Student: The target is a DUF4136 domain-containing protein, with this sequence: MLKGCGAVALPLMLSACSWSWFGLNSPPRAAAHSTGWLSVAPASDFVYMPARNGQVSPNRIENTAMTGIVLKTDINEAVRNGVASSLRIAGFHLTEGGKVLSGSIETFTVDDARSPAFWTLKMRYIVTDAATQKVVFSTVKTVRQKSPKFTSNTIAIEDTVRLSVDALISDPGFVKSVN

The starting design is a 94-residue minibinder: DKNYEFIKELKKSDKAKLIFEDGTEQEVELTEEFKEDVLADVKEYLKHPEHLKENLEERGIPYKDYEGVVFILKYDLKHLIGKPVKKVILLPPQ

Computed backbone of the complex, before any changes:
């Protein structure tokens, strides 16, 4: 029994696909992903605000349920590198000068009281025109990423940063600022 | 094998007897919700056993490789009841 799935889901581009009746030629949304040109500032310009405020050490993520997580690297380094990597994977051209991406890490916590664990990252992103030194775009992105409780913390952190960058690059203001 | 038998025993257990470091005991009910959480953690461990050790090192929590799924149950029980559990005895229904 085909349950109607084949009639509804499959004729999307050239025939009677119910999901895309008005958009039989719907553009591939992931492939229409915008890119741009920017540099990613050094880790010192991705300020880990909980550490700056004296609430945690620079390499610690607070666990709202139990013992916090202490990494071998500072959180600002992990985040900056994850931002650069995620942008590069998304097709952005990382160059020196021009537009510079920096920011601050307002919140980076994990709650693993239950399974799955939930990671919360609140990022302020700032794009600065290097020639004028003026801020040309600023936004706040808050994301919540699931992970298995006892997975690699490095992988969970990288996935959380990638989710934050996905939110950033989906912002038309950000895309405009780096084009 | 041993991990499969653990999963089987956990699924059919309604209660557990907990033994603490001071030798005192407590019986706790194992809700389906709690067991689902434990089994999700066990599933991750079985896929990537090395991640458990790395994860616990970053938390400063002592762990020996032979503990595996028993450690996961004791950890989740510690969170549930608020203190470390030395030994767990799963109690199947009567």
């Amino acid at each position: 029994m085909l349950k109607g799935c084949g009639a509804v889901a499959l004729p999307l581009m050239l025939s009677a696909c119910s999901w895309s009746w008005f958009g039989l030629n719907s553009p591939p949304r992931a492939a229409a992903h915008s890119t741009g040109w920017l540099s990613v500032a050094p880790a010192s310009d991705f300020v880990y605000m909980p550490a700056r405020n004296g609430q945690v050490s620079p390499n610690r993520i607070e666990n709202t349920a139990m013992t916090g997580i202490v990494l071998k690297t500072d959180i600002n380094e992990a985040v900056r590198n994850g931002v650069a990597s995620s942008l590069r994977i998304a097709g952005f051209h990382l160059t020196e000068g021009g537009k510079v991406l920096s920011g601050s890490i307002e919140t980076f916590t994990v709650d693993d009281a239950r399974s799955p664990a939930f990671w919360t990252l609140k990022m302020r992103y700032i794009v600065t025109d290097a020639a004028t030194q003026k801020v040309v775009f600023s936004t706040v992105k808050t994301v919540r990423q699931k992970s298995p409780k006892f997975t690699s913390n490095t992988i969970a952190i990288e996935d959380t940063v990638r989710l934050s960058v996905d939110a950033l690059i989906s912002d038309p203001g950000f895309v405009k600022s780096v084009n | 094998d041993k991990n499969y038998e653990f999963i089987k025993e956990l699924k059919k257990s309604d209660k557990a007897k907990l033994i603490f470091e001071d030798g005192t005991e407590q019986e706790v009910e194992l809700t389906e919700e709690f067991k689902e959480d434990v089994l999700a953690d066990v599933k991750e461990y079985l896929k990537h056993p090395e991640h458990l050790k790395e994860n616990l090192e970053e938390r400063g929590i002592p762990y020996k490789d032979y503990e595996g799924v028993v450690f996961i149950l004791k950890y989740d029980l510690k969170h549930l009841i608020g203190k470390p559990v030395k030994k767990v005895i799963l109690l199947p229904p009567q």

Where do they meet?

Tutor: Mostly on target loops. All structures and binding effects here are computed with a model, not measured. The binder's second, third and fourth helices gather around target Phe150. Nearby, binder Glu33 and Asp37 form salt bridges with target Arg114, binder Asp76 with target Lys149, and binder Arg59 with target Asp112. Each trial mutates the baseline, the best binder so far.

Student: Would a variant with Ala40Thr and Asp41Lys be preferred over the baseline?

Tutor: No, the baseline is predicted to bind far better. In helix 2, Asp41 hydrogen-bonds to target Ser115 and lies against Lys149 and Phe150, while Ala40 only grazes Ser115. The variant has no reliable placement. Repulsion from target Lys149 is plausible, though this trial cannot separate the mutations.

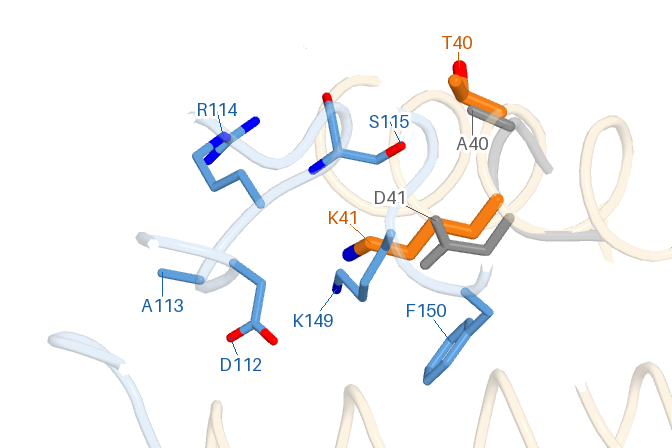
Asp41Lys and Ala40Thr are overlaid on the earlier pose near target Ser115, Lys149 and Phe150, with old side chains gray, new ones orange and target residues blue. Throughout, dashed lines are the polar contacts of just the one model drawn; the text goes by what most predictions agree on, which may be fewer bonds.

Student: Which direction does affinity move with Glu33Tyr and Arg59Leu?

Tutor: Sharply downward in the prediction, with no dependable pose. Neither replacement can form the original salt bridge, to target Arg114 and Asp112 respectively. Either loss could be responsible.

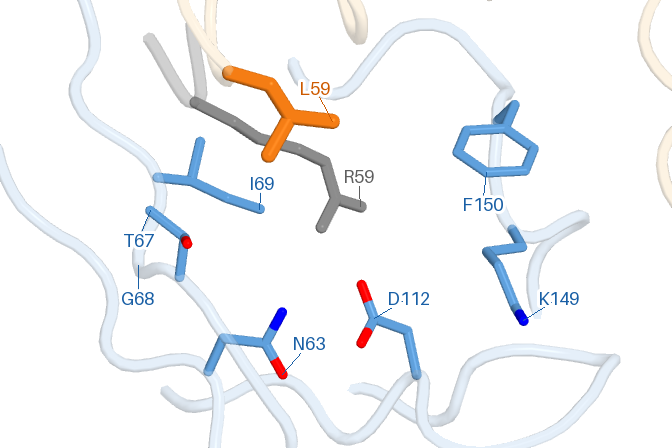
Arg59Leu is overlaid on the earlier pose near target Ile69, Asp112 and Lys149.

Student: Does Glu58Asn make a better or a worse binder?

Tutor: A better one, as modelled, so it enters the baseline. This helix 3 position keeps its backbone hydrogen bond with target Val70 and its bond to Asn153. Asparagine adds another bond to the Val70 backbone and rests against target Ile69, suggesting that a shorter, neutral amide fits this loop more closely. Binder Glu54 also gains bonds to target Ser152 and Thr154.

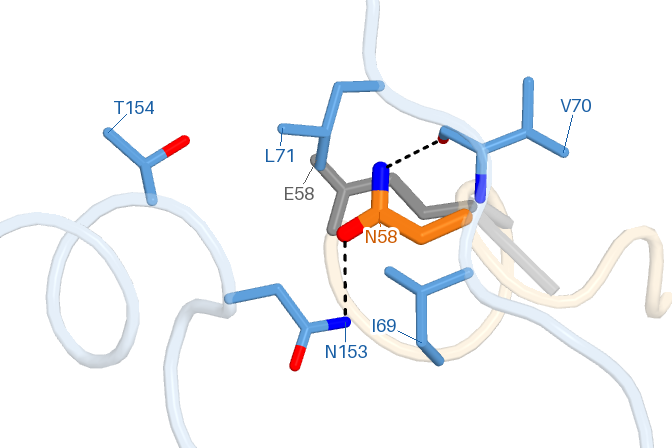
Glu58Asn is shown with target Ile69, Val70 and Asn153.

Student: Would His79Met be preferred over that baseline?

Tutor: No, neither is predicted to bind better, so His79 stays in helix 4. Methionine keeps the contacts with target Met66 and Ala113 but not Asp112, and binder Tyr75 loses its bond to Asp112 and its contact with target Lys149. The remaining packing apparently suffices.

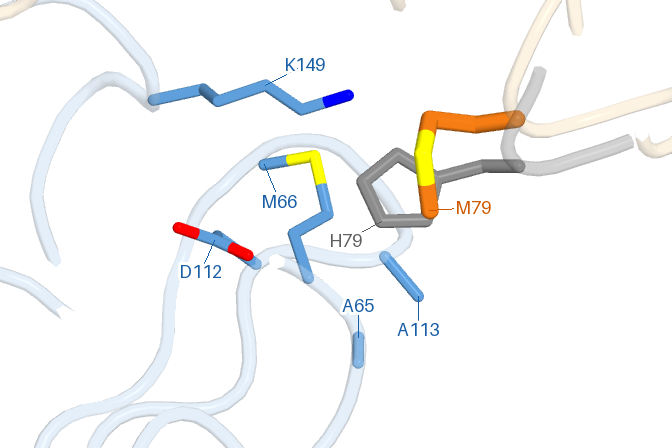
His79Met is shown with target Met66, Asp112 and Ala113.

Student: Which way does affinity go with Asp37Leu?

Tutor: Downward, by the prediction. Leucine still touches target Ser115 but cannot pair with Arg114, and binder Glu33 loses its bridge to that arginine too. This patch seems to want negative charge.

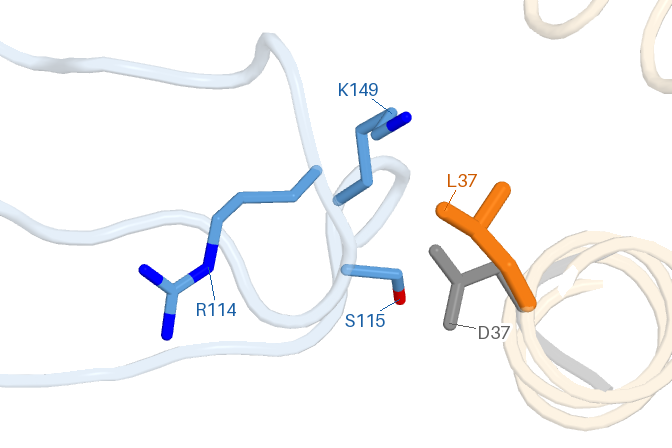
Asp37Leu is shown with target Arg114 and Ser115.

Student: Is the binder better or worse with Lys78Met?

Tutor: Neither; predicted binding stays comparable, and Lys78 remains. Both side chains lean on target Met66, so the charge appears dispensable. Binder Phe71 loses contact with target Phe150 at no evident cost.

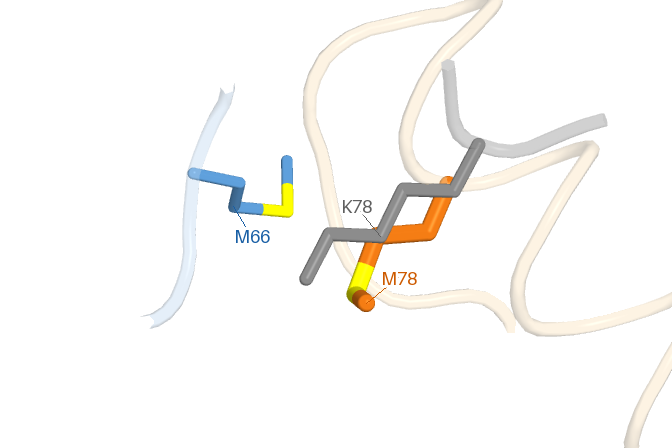
Lys78Met is shown with target Met66.

Student: Would Glu44Asp be favored over the baseline?

Tutor: No, they are expected to bind about equally, so the baseline stands. Either acid touches target Pro148. Binder Tyr75 loses its bond to target Asp112, and binder Lys78 leaves target Met66, without a clear penalty.

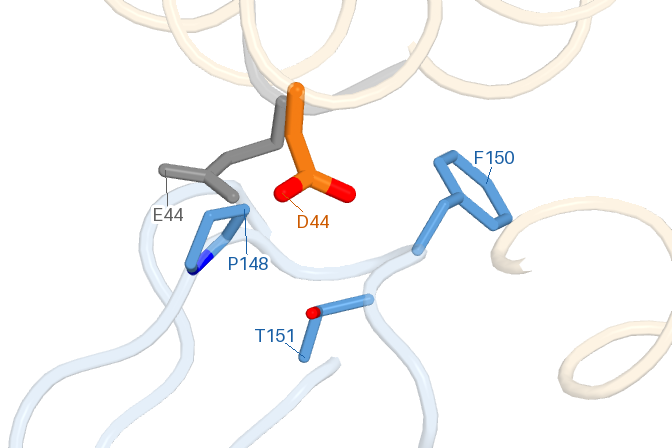
Glu44Asp is shown near target Pro148, Phe150 and Thr151, with the old binder overlaid on the new pose.

Student: Where does affinity move with Glu44His?

Tutor: Upward in the model, and His44 is carried forward. Where glutamate touches only target Pro148, histidine reaches Thr151 as well. Its compact ring may cover this loop better than either acid. The gain comes despite binder Phe71 leaving target Phe150 and binder Tyr75 losing its bond to target Asp112.

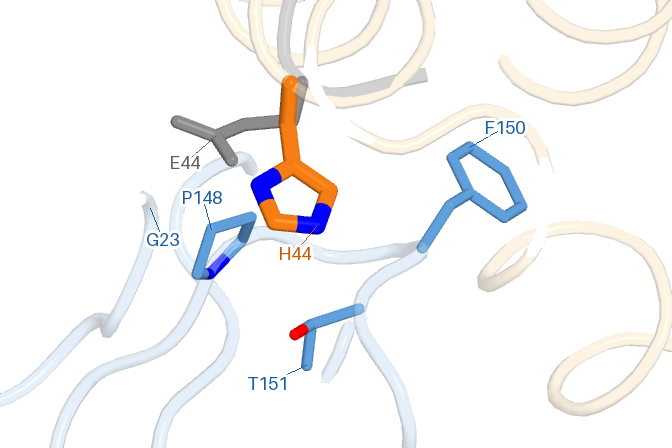
Glu44His is shown with target Pro148, Phe150 and Thr151.

Student: Does Tyr75Asp improve or worsen the binder?

Tutor: It greatly worsens predicted binding. From helix 4, tyrosine lies against target Met66, Lys149 and Phe150, whereas the aspartate variant finds no convincing pose. A small charged group probably cannot replace an aromatic ring on this largely nonpolar surface.

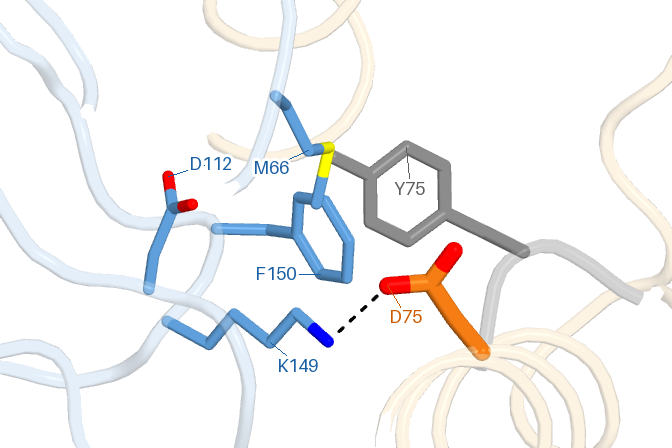
Tyr75Asp is shown with target Met66, Asp112, Lys149 and Phe150.

Student: Would Lys78Ala be preferred for engaging the target?

Tutor: No, computed binding is about the same, and the baseline keeps lysine. Alanine gives up the contact with target Met66 and makes no lasting replacement, which suggests that this side chain contributes little.

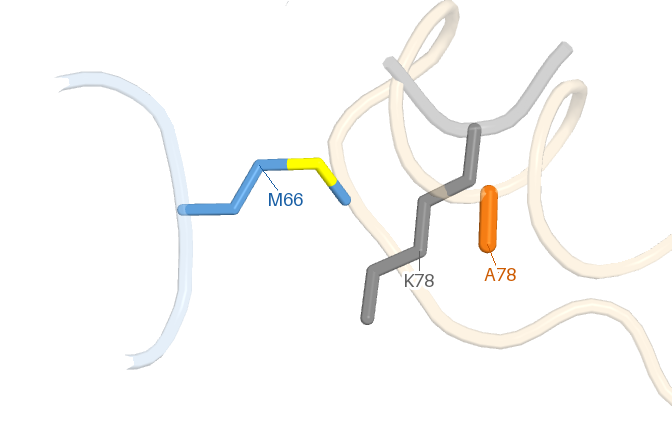
Lys78Ala is shown with target Met66.

Student: Which direction does affinity take with Asn55Arg and Arg59Trp?

Tutor: Steeply downward, as predicted. Arg55 retains the asparagine's bonds to target Lys149, Thr151 and Asn153. Trp59, however, merely brushes target Gly68, giving up the arginine's bridge to Asp112, bond to the Lys149 backbone and contact with Ile69. Binder Asn58 also loses its backbone pairing with target Val70. That points toward position 59, although no trial changes it alone.

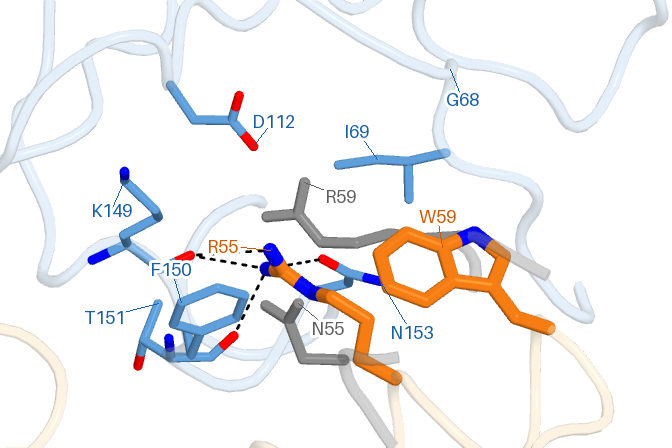
Asn55Arg and Arg59Trp are shown with target Gly68, Asp112, Lys149 and Asn153.

Student: Does Tyr45Pro give a better or a worse binder?

Tutor: Neither in the model, so Tyr45 stays. Tyrosine has no persistent target contact, while proline touches target Phe150. Proline usually strains a helix, which might offset the new contact, but the contacts do not settle that.

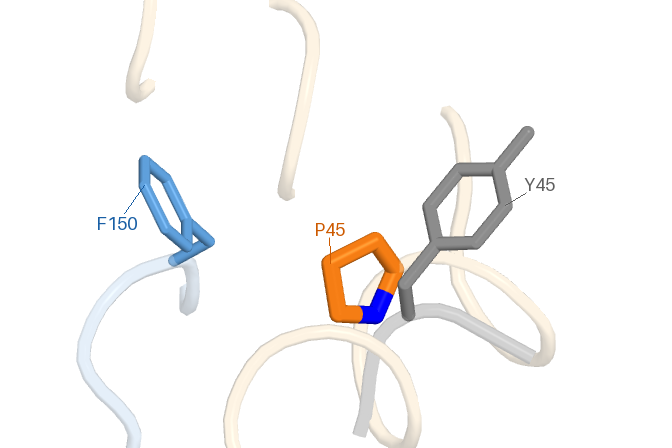
Tyr45Pro is shown with target Phe150.

Student: Would His44Trp with Glu54Thr be preferred over the baseline?

Tutor: No, the baseline is expected to bind far better. There, His44 touches target Pro148 and Thr151, and Glu54 hydrogen-bonds to target Ser152 and Thr154. The variant cannot be placed with confidence. Added bulk at 44, shorter reach at 54 or both could be to blame.

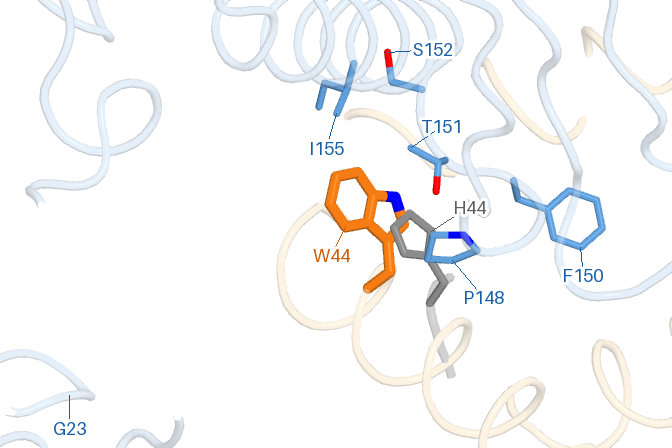
His44Trp is shown with target Pro148, Phe150, Thr151 and Ser152.

Student: Which way does Asp37Asn move affinity?

Tutor: Far downward in the prediction. The amide loses the salt bridge to target Arg114 and scarcely reaches Ser115, while binder Arg59 loses its bond to the target Lys149 backbone. Asparagine is close to aspartate in size, so charge is the likely requirement. Leucine may suffer less because it still rests on Ser115.

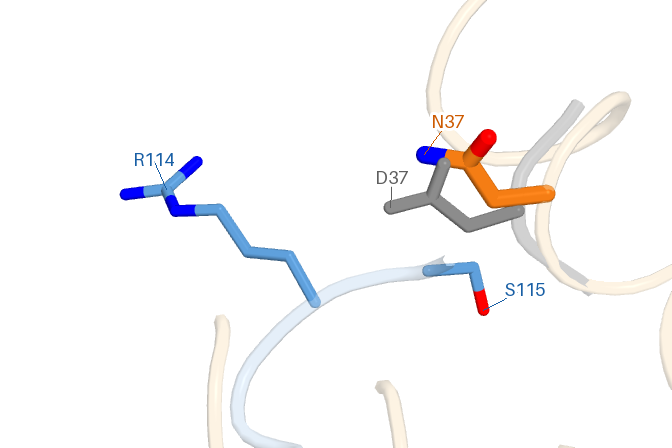
Asp37Asn is shown with target Arg114 and Ser115.

Student: Is the binder better or worse with Glu54Tyr?

Tutor: Much worse, as modelled. Glutamate's bonds to target Ser152 and Thr154 give way to a glancing contact with Ser152, and binder Arg59 again loses its bond to target Lys149. A carboxylate probably suits these small polar residues better than a bulky ring does.

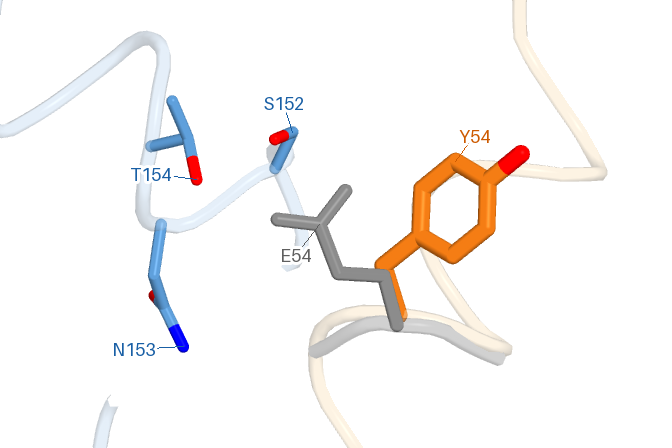
Glu54Tyr is shown with target Ser152, Asn153 and Thr154.

Student: Would Asp41Arg be favored over the baseline?

Tutor: No, predicted binding is far better for the baseline. Aspartate bonds to target Ser115 beside Lys149 and Phe150, while arginine yields no trustworthy pose. This single mutation supports the inference from the lysine variant: a long, positive side chain is poorly suited next to target Lys149.

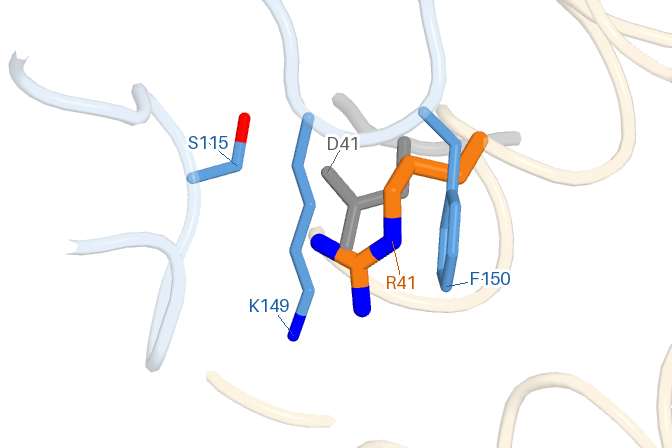
Asp41Arg is shown with target Ser115, Lys149 and Phe150.

Student: Where does affinity go with His44Trp alone?

Tutor: Sharply downward, by the model. Tryptophan keeps target Pro148 and Thr151 and adds Phe150, and contacts appear elsewhere, including binder Tyr75's bond to target Asp112. Yet binder Asp37 leaves target Ser115, and binder Asn55 loses its bond to the target Lys149 backbone. The larger ring may unsettle the fit, though the contacts do not clearly explain so large a drop.

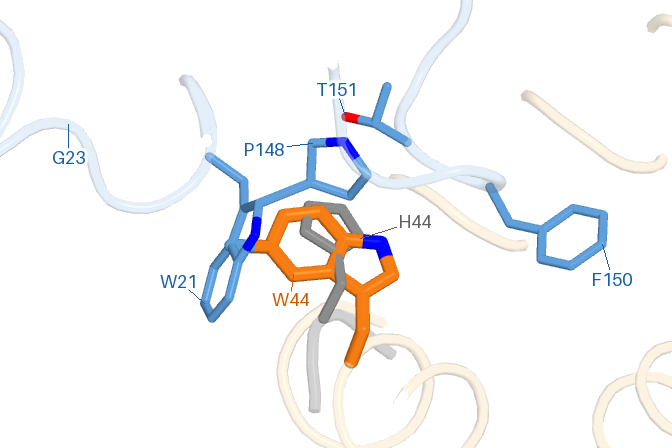
His44Trp is shown with target Trp21, Pro148, Phe150 and Thr151.

Student: Do Phe71His and His79Asn together make a better or a worse binder?

Tutor: A better one in the prediction, and both are kept. His79 touches only target Ala113 in this baseline, whereas Asn79 also meets Met66 and hydrogen-bonds to the backbones of Asp112 and Ala113. Binder Tyr75 regains its bond to Asp112. Neither residue at 71 holds a steady target contact, so Asn79 offers the more visible explanation, but neither mutation is tested alone.

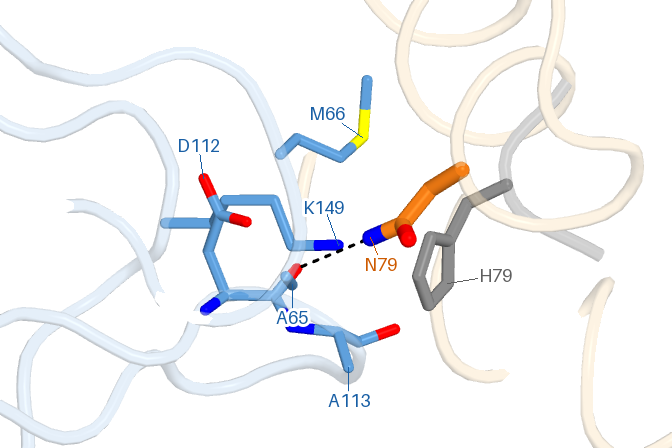
His79Asn is shown with target Met66, Asp112 and Ala113.

Student: Which design is best overall?

Tutor: The one carrying Glu44His, Glu58Asn, Phe71His and His79Asn, which is predicted to bind far better than the start, with a confidently modelled interface. Its sequence is: DKNYEFIKELKKSDKAKLIFEDGTEQEVELTEEFKEDVLADVKHYLKHPEHLKENLENRGIPYKDYEGVVHILKYDLKNLIGKPVKKVILLPPQ

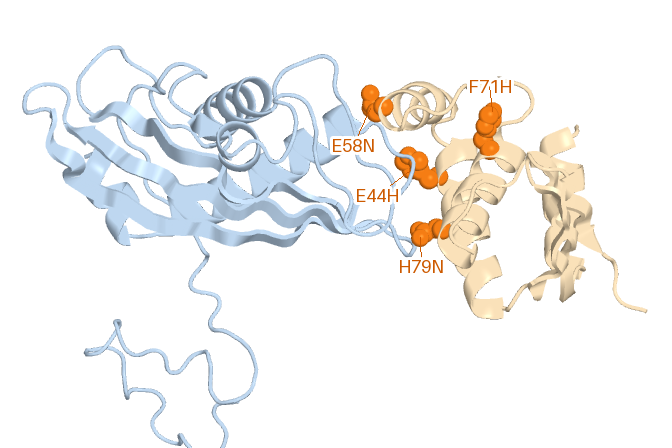
The whole final complex shows the target in pale blue and the binder in pale orange, with side chains that differ from the start as orange spheres.

Student: What does this target want from a binder?

Tutor: The predictions favor nonpolar side chains around target Phe150, supplied by binder Leu52, Leu56, Ile72 and the aromatic Tyr75, though only Tyr75 is tested. Around them, they favor matched charges: binder Asp37 facing target Arg114, binder Asp41 beside target Ser115 and Lys149, and probably binder Arg59 facing target Asp112. Binder Glu33 and Asp76 add salt bridges whose individual worth is unknown.

Along the loops, they favor polar groups of fitting length. Binder Glu54 bonds to target Ser152 and Thr154, and asparagines at 55, 58 and 79 bond to the target backbone, with the clearest evidence for Asn58. Histidine suits binder position 44, while 45 and 78 tolerate the changes tried.

They disfavor removing the charge at binder position 37, reversing it at 41, replacing the ring at 75 with a small acid, and placing tryptophan at 44 or tyrosine at 54.